A glutamine on a short helix sits at the middle of this site on a DUF3846 domain-containing protein from Enterobacteriaceae. Side chains from two loops of the starting nanobody gathered around it, while the third loop reached toward a nearby tyrosine. All the structures and binding effects described here were computed, and none was measured.

Target sequence: MALLISADDRITRLSPLDLEGSRDNDGAFSLADMQQLVGGYIEAVKLNPVIVHENIRYCWLIINEEGKLLSLPVNKNATLLVKSVISPGDYIVGNALMLEETEFQ

Starting nanobody: EVQLVESGGGQVETGGSLRLSCQASGSFSSKTVFAWFRQRPGKEREFVATIGSSDIYITYGSSVKGRFTISRDNAKSTVYLQMNSLKPEDTAVYYCYAVLNRERSWGQGTQVTVSS

Predicted structure:
Amino acid sequence: MALLISADDRITRLSPLDLEGSRDNDGAFSLADMQQLVGGYIEAVKLNPVIVHENIRYCWLIINEEGKLLSLPVNKNATLLVKSVISPGDYIVGNALMLEETEFQ
Amino acid sequence: EVQLVESGGGQVETGGSLRLSCQASGSFSSKTVFAWFRQRPGKEREFVATIGSSDIYITYGSSVKGRFTISRDNAKSTVYLQMNSLKPEDTAVYYCYAVLNRERSWGQGTQVTVSS
């Protein structure tokens, strides 16, 4: 089950099975649904080491590829959760989607 | 390619309301992501709101959350921004933005002026 971290401070648990465009995608989110969730083109970041949050292992972070160019708001919650895998002083903007290993193809 | 035309801007007093419309033409899909951005005088462009195919895909900027509501009517190819409890700080040019797959478009903008 994925974690959607909205830049407006909402945090939502989400499965590909909850989305019409992804429910038949072998347990993974479709490109179209990931674009909907981040509001544009996606960038996929491999989380190494994986991030464990509330007993779920997240292997991927999906964000808006153009987020900084569009001046999307800083995502404080996402930035904190992924602090261990991003450069010091870097930050996440816009909506962020954290995926388990099988939820990203 | 999607073409976007904003309307509904104008002058309103503090505490007032306006409703902006963005008419989309050309290629259109229920999967098109729409957004509103604004640019205040002398400031950088700022995110206002985004909407996808359903309510799960709605996000607001912190300065407008609770006061503004984004909505869409796919039958009319139109996106709306209902702006309530307007403040002088909301004075800006408001831009409609659309993205689908590998295409994106900007509108030309509509002026909103909130007088004190």
């Amino acid at each position: 089950m994925a974690l959607l971290i909205s830049a407006d401070d909402r945090i939502t648990r989400l499965s590909p099975l909850d989305l019409e465009g992804s429910r038949d995608n072998d347990g993974a989110f479709s490109l179209a649904d990931m674009q909907q969730l981040v509001g544009g083109y996606i960038e996929a970041v491999k989380l190494n080491p994986v991030i464990v949050h509330e007993n779920i292992r997240y292997c991927w972070l999906i964000i808006n590829e153009e987020g900084k160019l569009l001046s999307l708001p800083v995502n404080k919650n996402a930035t904190l959760l992924v602090k261990s895998v991003i450069s010091p002083g870097d930050y996440i903007v816009g909506n962020a989607l954290m995926l388990e290993e099988t939820e990203f193809q | 390619e999607v073409q976007l035309v904003e309307s509904g801007g104008g002058q309103v007093e503090t505490g007032g309301s306006l409703r902006l419309s963005c008419q989309a033409s050309g290629s259109f899909s229920s999967k098109t992501v729409f957004a509103w951005f604004r640019q205040r005088p002398g400031k950088e462009r700022e995110f206002v709101a985004t909407i996808g195919s359903s309510d799960i895909y709605i996000t607001y900027g912190s300065s407008v959350k609770g006061r503004f509501t984004i909505s869409r009517d796919n039958a009319k190819s139109t996106v709306y921004l209902q702006m309530n409890s307007l403040k002088p700080e909301d004075t800006a040019v408001y831009y409609c933005y659309a993205v689908l797959n590998r295409e994106r478009s900007w509108g030309q903008g509509t002026q909103v002026t909130v007088s004190s």

Residues are numbered sequentially along each chain, with no antibody scheme applied. The glutamine is the target's Q36, and the tyrosine is its Y41. The nanobody's CDR1 and CDR2 met the helix, CDR2 extended to the target's R10 and L14, and CDR3 ran past G40 and Y41 to E66. Framework aromatics covered the target's L70, L72 and P73. Every change below was made in the nanobody and judged against the working design, the best one at that point.

The first design combined T32I in CDR1 with R102K in CDR3 and was predicted to destabilize the complex. Position 32 only grazed the target's Q36 with either side chain. R102 had made a backbone hydrogen bond to the target's Y41, whereas lysine hardly reached that residue. The missing bond may explain the loss, though the two changes were not tested separately.

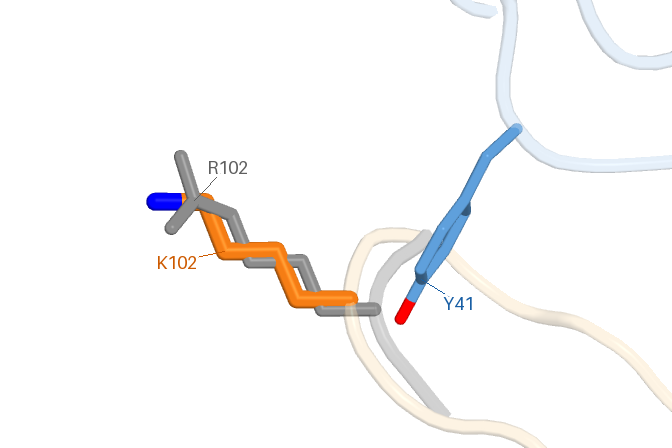
R102K beside Y41, with the old side chain in gray, the new one in orange and target residues in blue. Dashes in these pictures mark polar contacts in a single prediction; some don't hold up in repeat predictions, and the text doesn't count them.

G52T and Y57V, both in CDR2, gave a large predicted loss. No reliable pose emerged, so the new contacts could not be read. Before the changes, G52 lay just at the edge of the target's Q36, and Y57 packed against Q36 and L37. Threonine may have crowded a spot suited to glycine, valine may have been too short to replace the ring, or both.

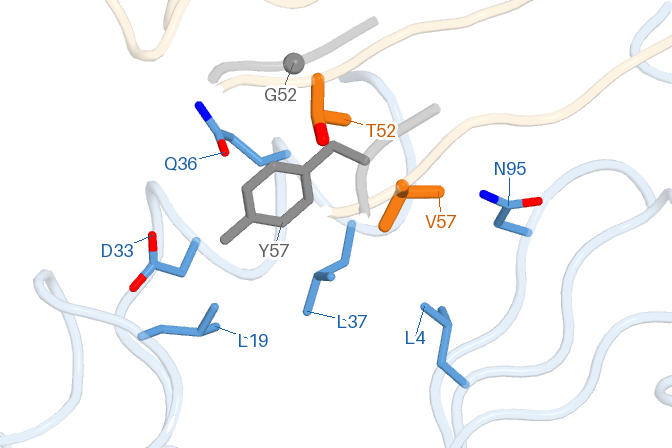
Y57V and G52T with the target's L19, Q36 and L37 among the surrounding residues.

E103S alone, in CDR3, was predicted to destabilize the complex. Neither glutamate nor serine did more than brush the target's Y41. The nanobody's R104 gained packing on that tyrosine, but farther away I56 left the target's L14, and T59 and Y60 lost hold of its D8. The local contacts did not explain the loss.

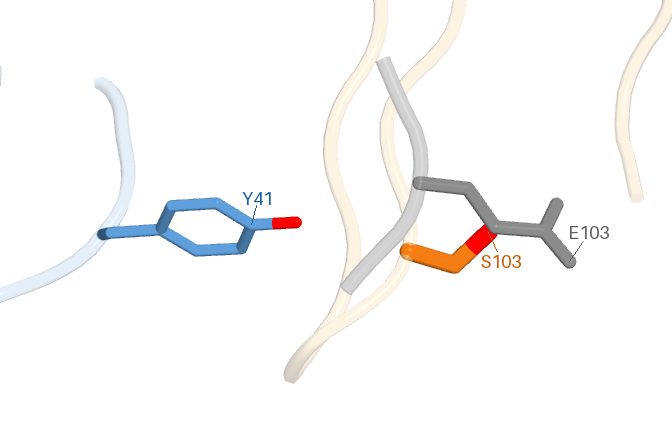
E103S near the target's Y41.

Pairing N101L with the same E103S produced a predicted gain. Leucine kept the backbone hydrogen bond that N101 had made to the target's Q35 and added packing on L31 and A32 of the helix. The nanobody's V33 also picked up Q35, although K31 lost its backbone bond to Q36. Since E103S alone had been unfavorable, the gain appeared to depend on leucine, perhaps through its cover of the helix's nonpolar side chains. This became the working design, with both changes carried forward.

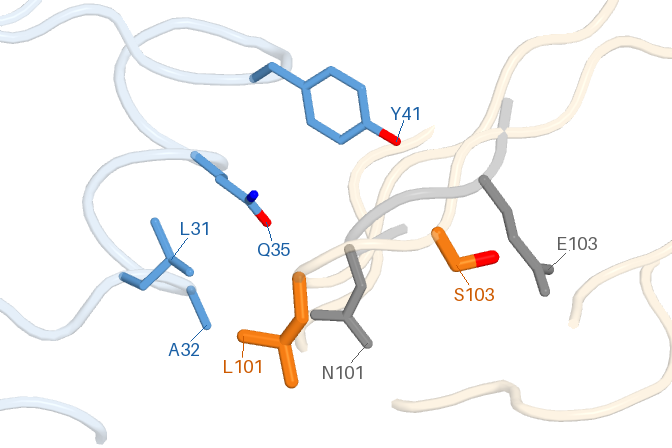
N101L and E103S with the target's L31, A32, Q35 and Y41.

K31L in CDR1, together with I58W in CDR2, brought a predicted loss. The lysine had formed a salt bridge with the target's D33 and packed on Q36, while leucine offered only a backbone hydrogen bond to Q36. Position 58 kept its backbone bond to the target's R10, and the large tryptophan added no contact. Removing the charge pair is a plausible cause, but tryptophan may have had a cost of its own.

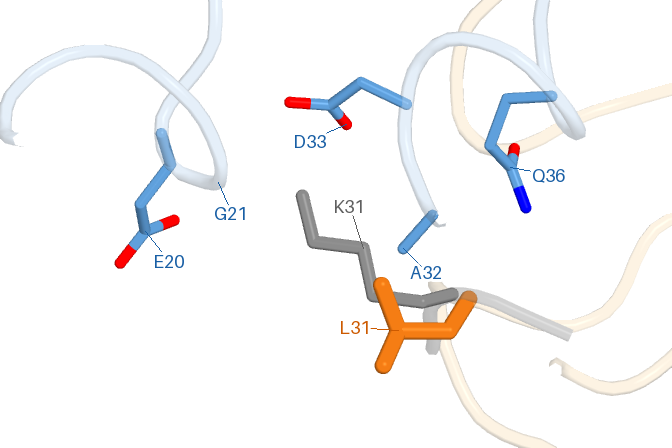
K31L near the target's A32, D33 and Q36.

S54G, in CDR2, was predicted to stabilize the complex and was carried into the working design. Neither serine nor glycine had a lasting contact with the target, so the interface offered no direct explanation. Glycine tolerates backbone angles that other residues find costly, and it may have eased the turn of the loop.

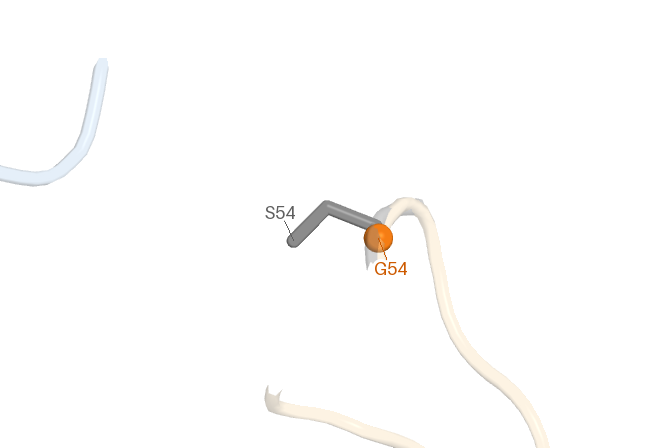
S54G, with no target residue close enough to be drawn.

With L101D, the predicted stability was essentially unchanged, and leucine stayed. Aspartate retained the backbone hydrogen bond to the target's Q35 but gave up the packing on L31 and A32, while the nanobody's T59 regained contact with the target's D8. This tempered the earlier reading of leucine: nonpolar packing at 101 was evidently dispensable here, and the contacts did not fully explain why leucine had helped.

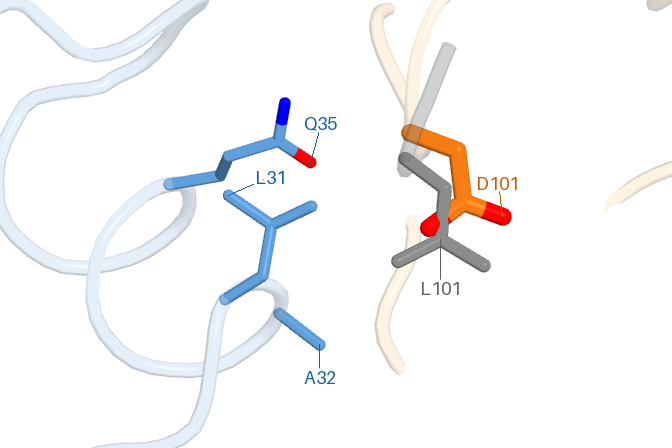
L101D beside the target's L31, A32 and Q35.

T59Q, at the end of CDR2, also made little predicted difference and was not kept. Threonine and glutamine each hydrogen-bonded to the target's N95. The longer amide apparently did the same job as the hydroxyl and found nothing more.

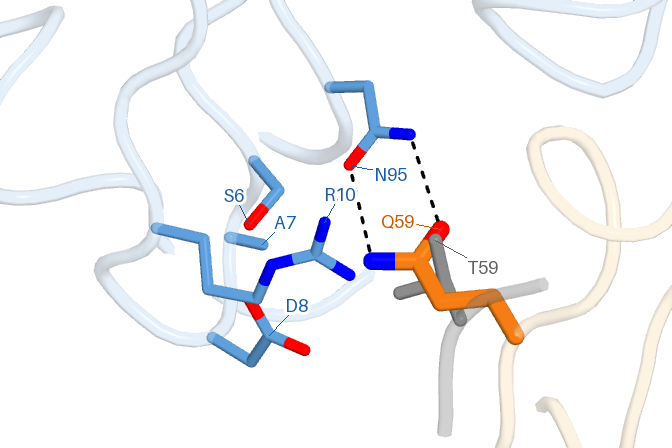
T59Q with the target's S6, D8, R10 and N95.

Y57R was predicted to destabilize the complex severely. Tyrosine had lain against the target's Q36 and L37, but arginine held no steady contact at all. A flexible, charged side chain was probably a poor substitute for a flat ring on this partly nonpolar surface, particularly with the target's R10 nearby. As a single change, it showed how much the model relied on position 57.

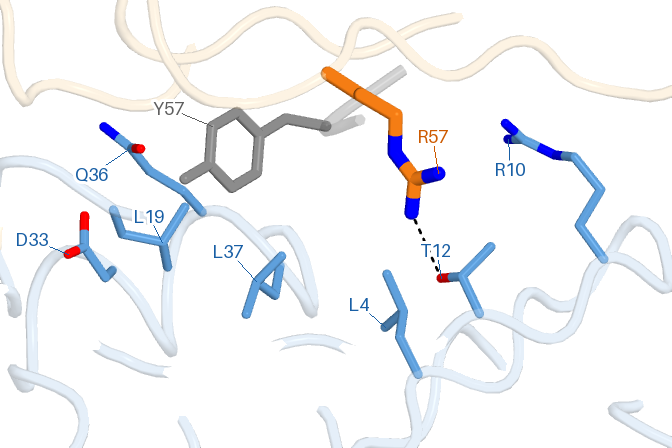
Y57R among target residues including R10, L19, Q36 and L37.

For S53L, in CDR2, the prediction was a loss. Leucine kept the backbone hydrogen bond to the target's Q36 and packed on L19, Q36 and L37, but it could not make the serine's side-chain bond to Q36. In the framework, R45 also lost a backbone bond to the target's S71. The added packing seemingly did not repay the loss of a small polar partner for the glutamine.

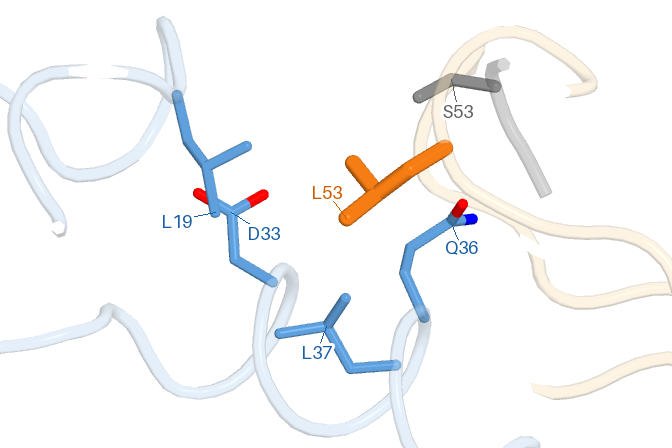
S53L with the target's L19, D33, Q36 and L37.

S53T combined with R104S in CDR3 was predicted to destabilize the complex. Threonine preserved the serine's hydrogen bonding to the target's Q36 and added some packing there. At 104, serine packed on and hydrogen-bonded to the target's Y41, but the arginine's salt bridge to E66 was gone. That bridge is the likelier source of the loss, although neither change was isolated.

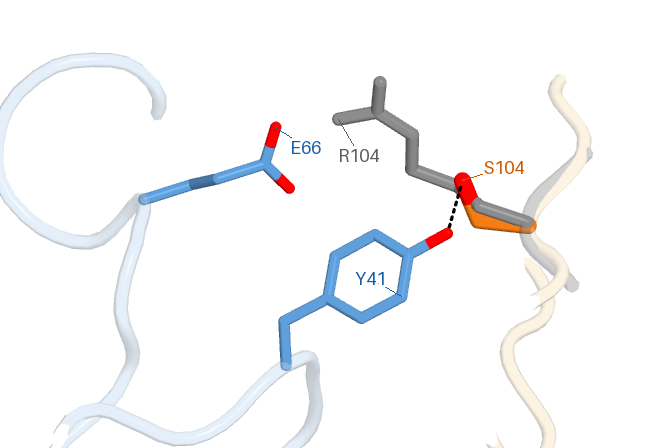
R104S beside the target's Y41 and E66.

The CDR3 pair V99K and L100F led to a large predicted loss. The complex could no longer be modelled with confidence. V99 had rested on the target's G40 and Y41, and L100 had only skimmed Q35. Glycine lets a partner come right up to the target's backbone, which may have left no room for a long, charged lysine. The bulkier phenylalanine could also have disturbed the loop.

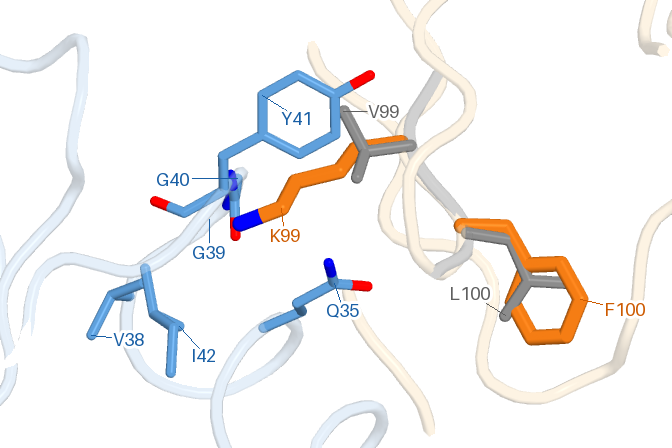
V99K and L100F laid onto the earlier design's pose, near the target's Q35, G39, G40 and Y41.

Y57I with L101Y came out as a predicted loss. Tyrosine at 101 reproduced the leucine's packing on the target's L31 and A32 and its backbone bond to Q35. Isoleucine at 57 still touched L37 but no longer covered Q36. This pointed tentatively to position 57, where a branched aliphatic side chain seemed to span less of the helix than a ring.

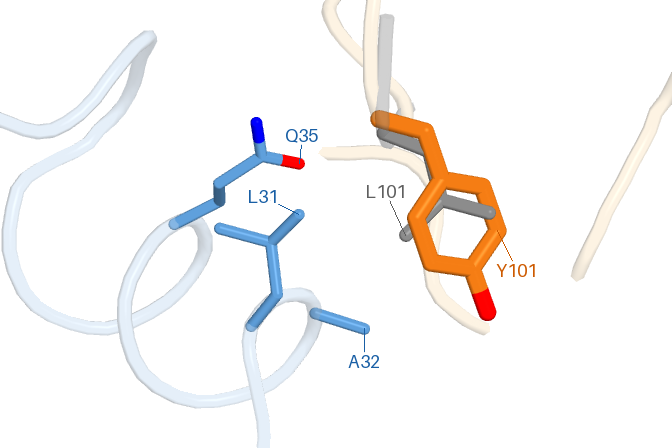
L101Y with the target's L31, A32 and Q35.

Y97F and R104K, at either side of CDR3, left the predicted stability about where it was and were not adopted. By now Y97 made only glancing contacts with the target's G39, G40, E66 and L70, and phenylalanine kept just the one with G39. Lysine at 104 preserved both the packing on Y41 and the salt bridge to E66, suggesting that either long, positive side chain could serve.

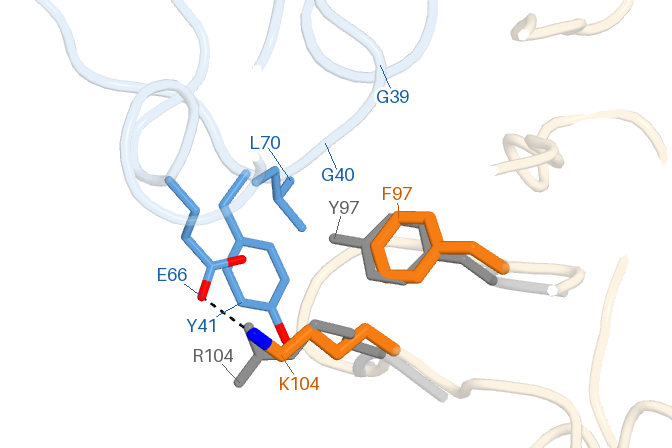
R104K and Y97F with the target's G39, G40, Y41, E66 and L70.

T59N was close to neutral in the prediction, so the working design kept threonine. Asparagine traded the hydrogen bond to the target's N95 for faint contacts with S6, R10 and N95. That bond evidently contributed little in this setting.

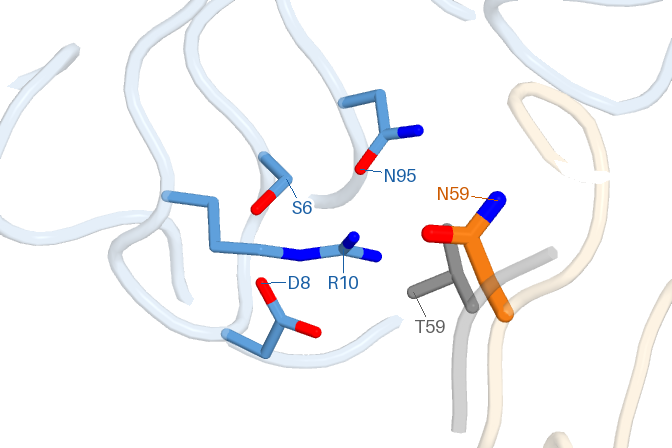
T59N near the target's S6, D8, R10 and N95.

V33Y, in CDR1, was predicted to destabilize the complex by a wide margin. Valine had fitted against the target's Q35, Q36 and G39, and tyrosine retained only Q36 and G39. Other designs had shed the Q35 contact at no apparent cost, so that alone seems insufficient. More likely, the ring was too large for the close approach to the end of the helix.

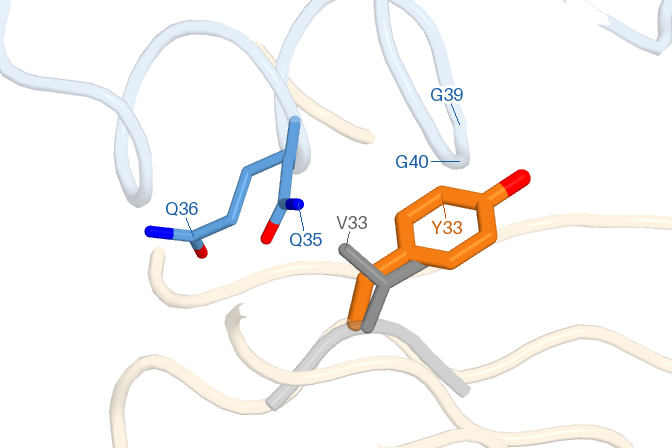
V33Y with the target's Q35, Q36, G39 and G40.

Y57F together with T59N yielded a predicted gain. Phenylalanine kept the packing on the target's Q36 and L37 and extended it to L19, while asparagine now hydrogen-bonded to both R10 and N95. The nanobody's framework E44 also gained a hydrogen bond to the target's S71, though K65 came near the like-charged R10. Because T59N alone had been neutral, the gain probably needed phenylalanine, whose ring, without the hydroxyl, may sit better among leucines. The two changes may also have cooperated, and both entered the working design.

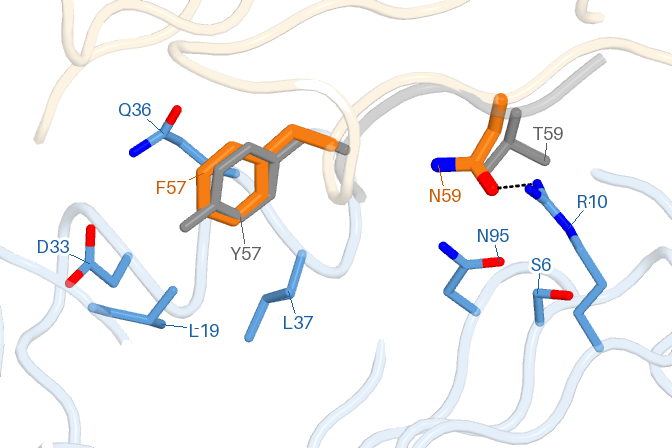
Y57F and T59N with the target's R10, L19, Q36, L37 and N95.

R104P caused a large predicted loss. Proline made no lasting contact with the target, giving up both the packing on Y41 and the salt bridge to E66, and the nanobody's E44 lost its bond to S71. Proline also restricts the backbone and lacks an amide hydrogen, so it may have distorted the base of CDR3 as well.

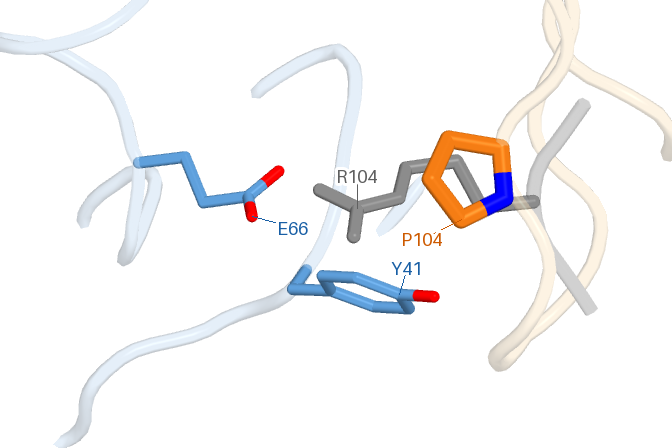
R104P near the target's Y41 and E66.

The best design overall carried S54G, Y57F, T59N, N101L and E103S. It showed a large predicted gain over the starting nanobody, and its interface was modelled with confidence.

Final nanobody: EVQLVESGGGQVETGGSLRLSCQASGSFSSKTVFAWFRQRPGKEREFVATIGSGDIFINYGSSVKGRFTISRDNAKSTVYLQMNSLKPEDTAVYYCYAVLLRSRSWGQGTQVTVSS

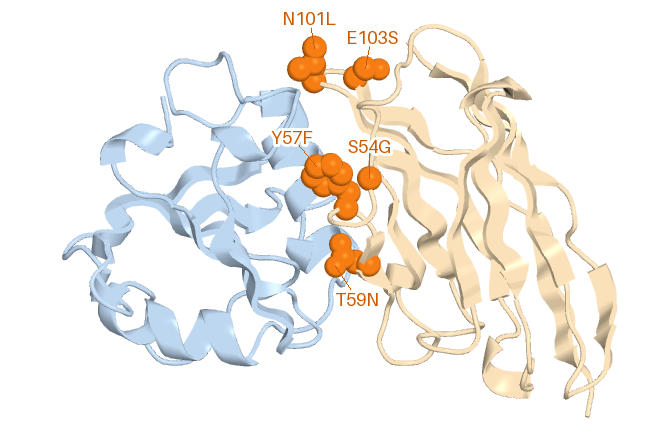
The whole final complex, with the target in pale blue, the nanobody in pale orange and the side chains that differ from the start as orange spheres.

Against this target, the predictions favor a close fit around the helix bearing Q36. The nanobody does best with an aromatic ring at 57, probably phenylalanine, across the target's L19, Q36 and L37, a small hydroxyl side chain at 53 to bond with Q36, and a compact valine at 33. Glycine is preferred to serine at 54. In CDR3, the predictions favor keeping valine at 99 against the target's G40 and Y41, and a long, positive side chain at 104 to lie on Y41 and pair with E66. The nanobody's K31 and R102 seem worth retaining, though the evidence came only from paired changes. Position 101 accepts leucine or aspartate with its backbone bond to Q35 intact, and 59 tolerates several polar residues. The framework's F37, F47 and W106 cover the target's L70, L72 and P73 but were never varied. The predictions argue most strongly against arginine at 57, a bulky ring at 33, proline at 104, and the pairs G52T with Y57V and V99K with L100F.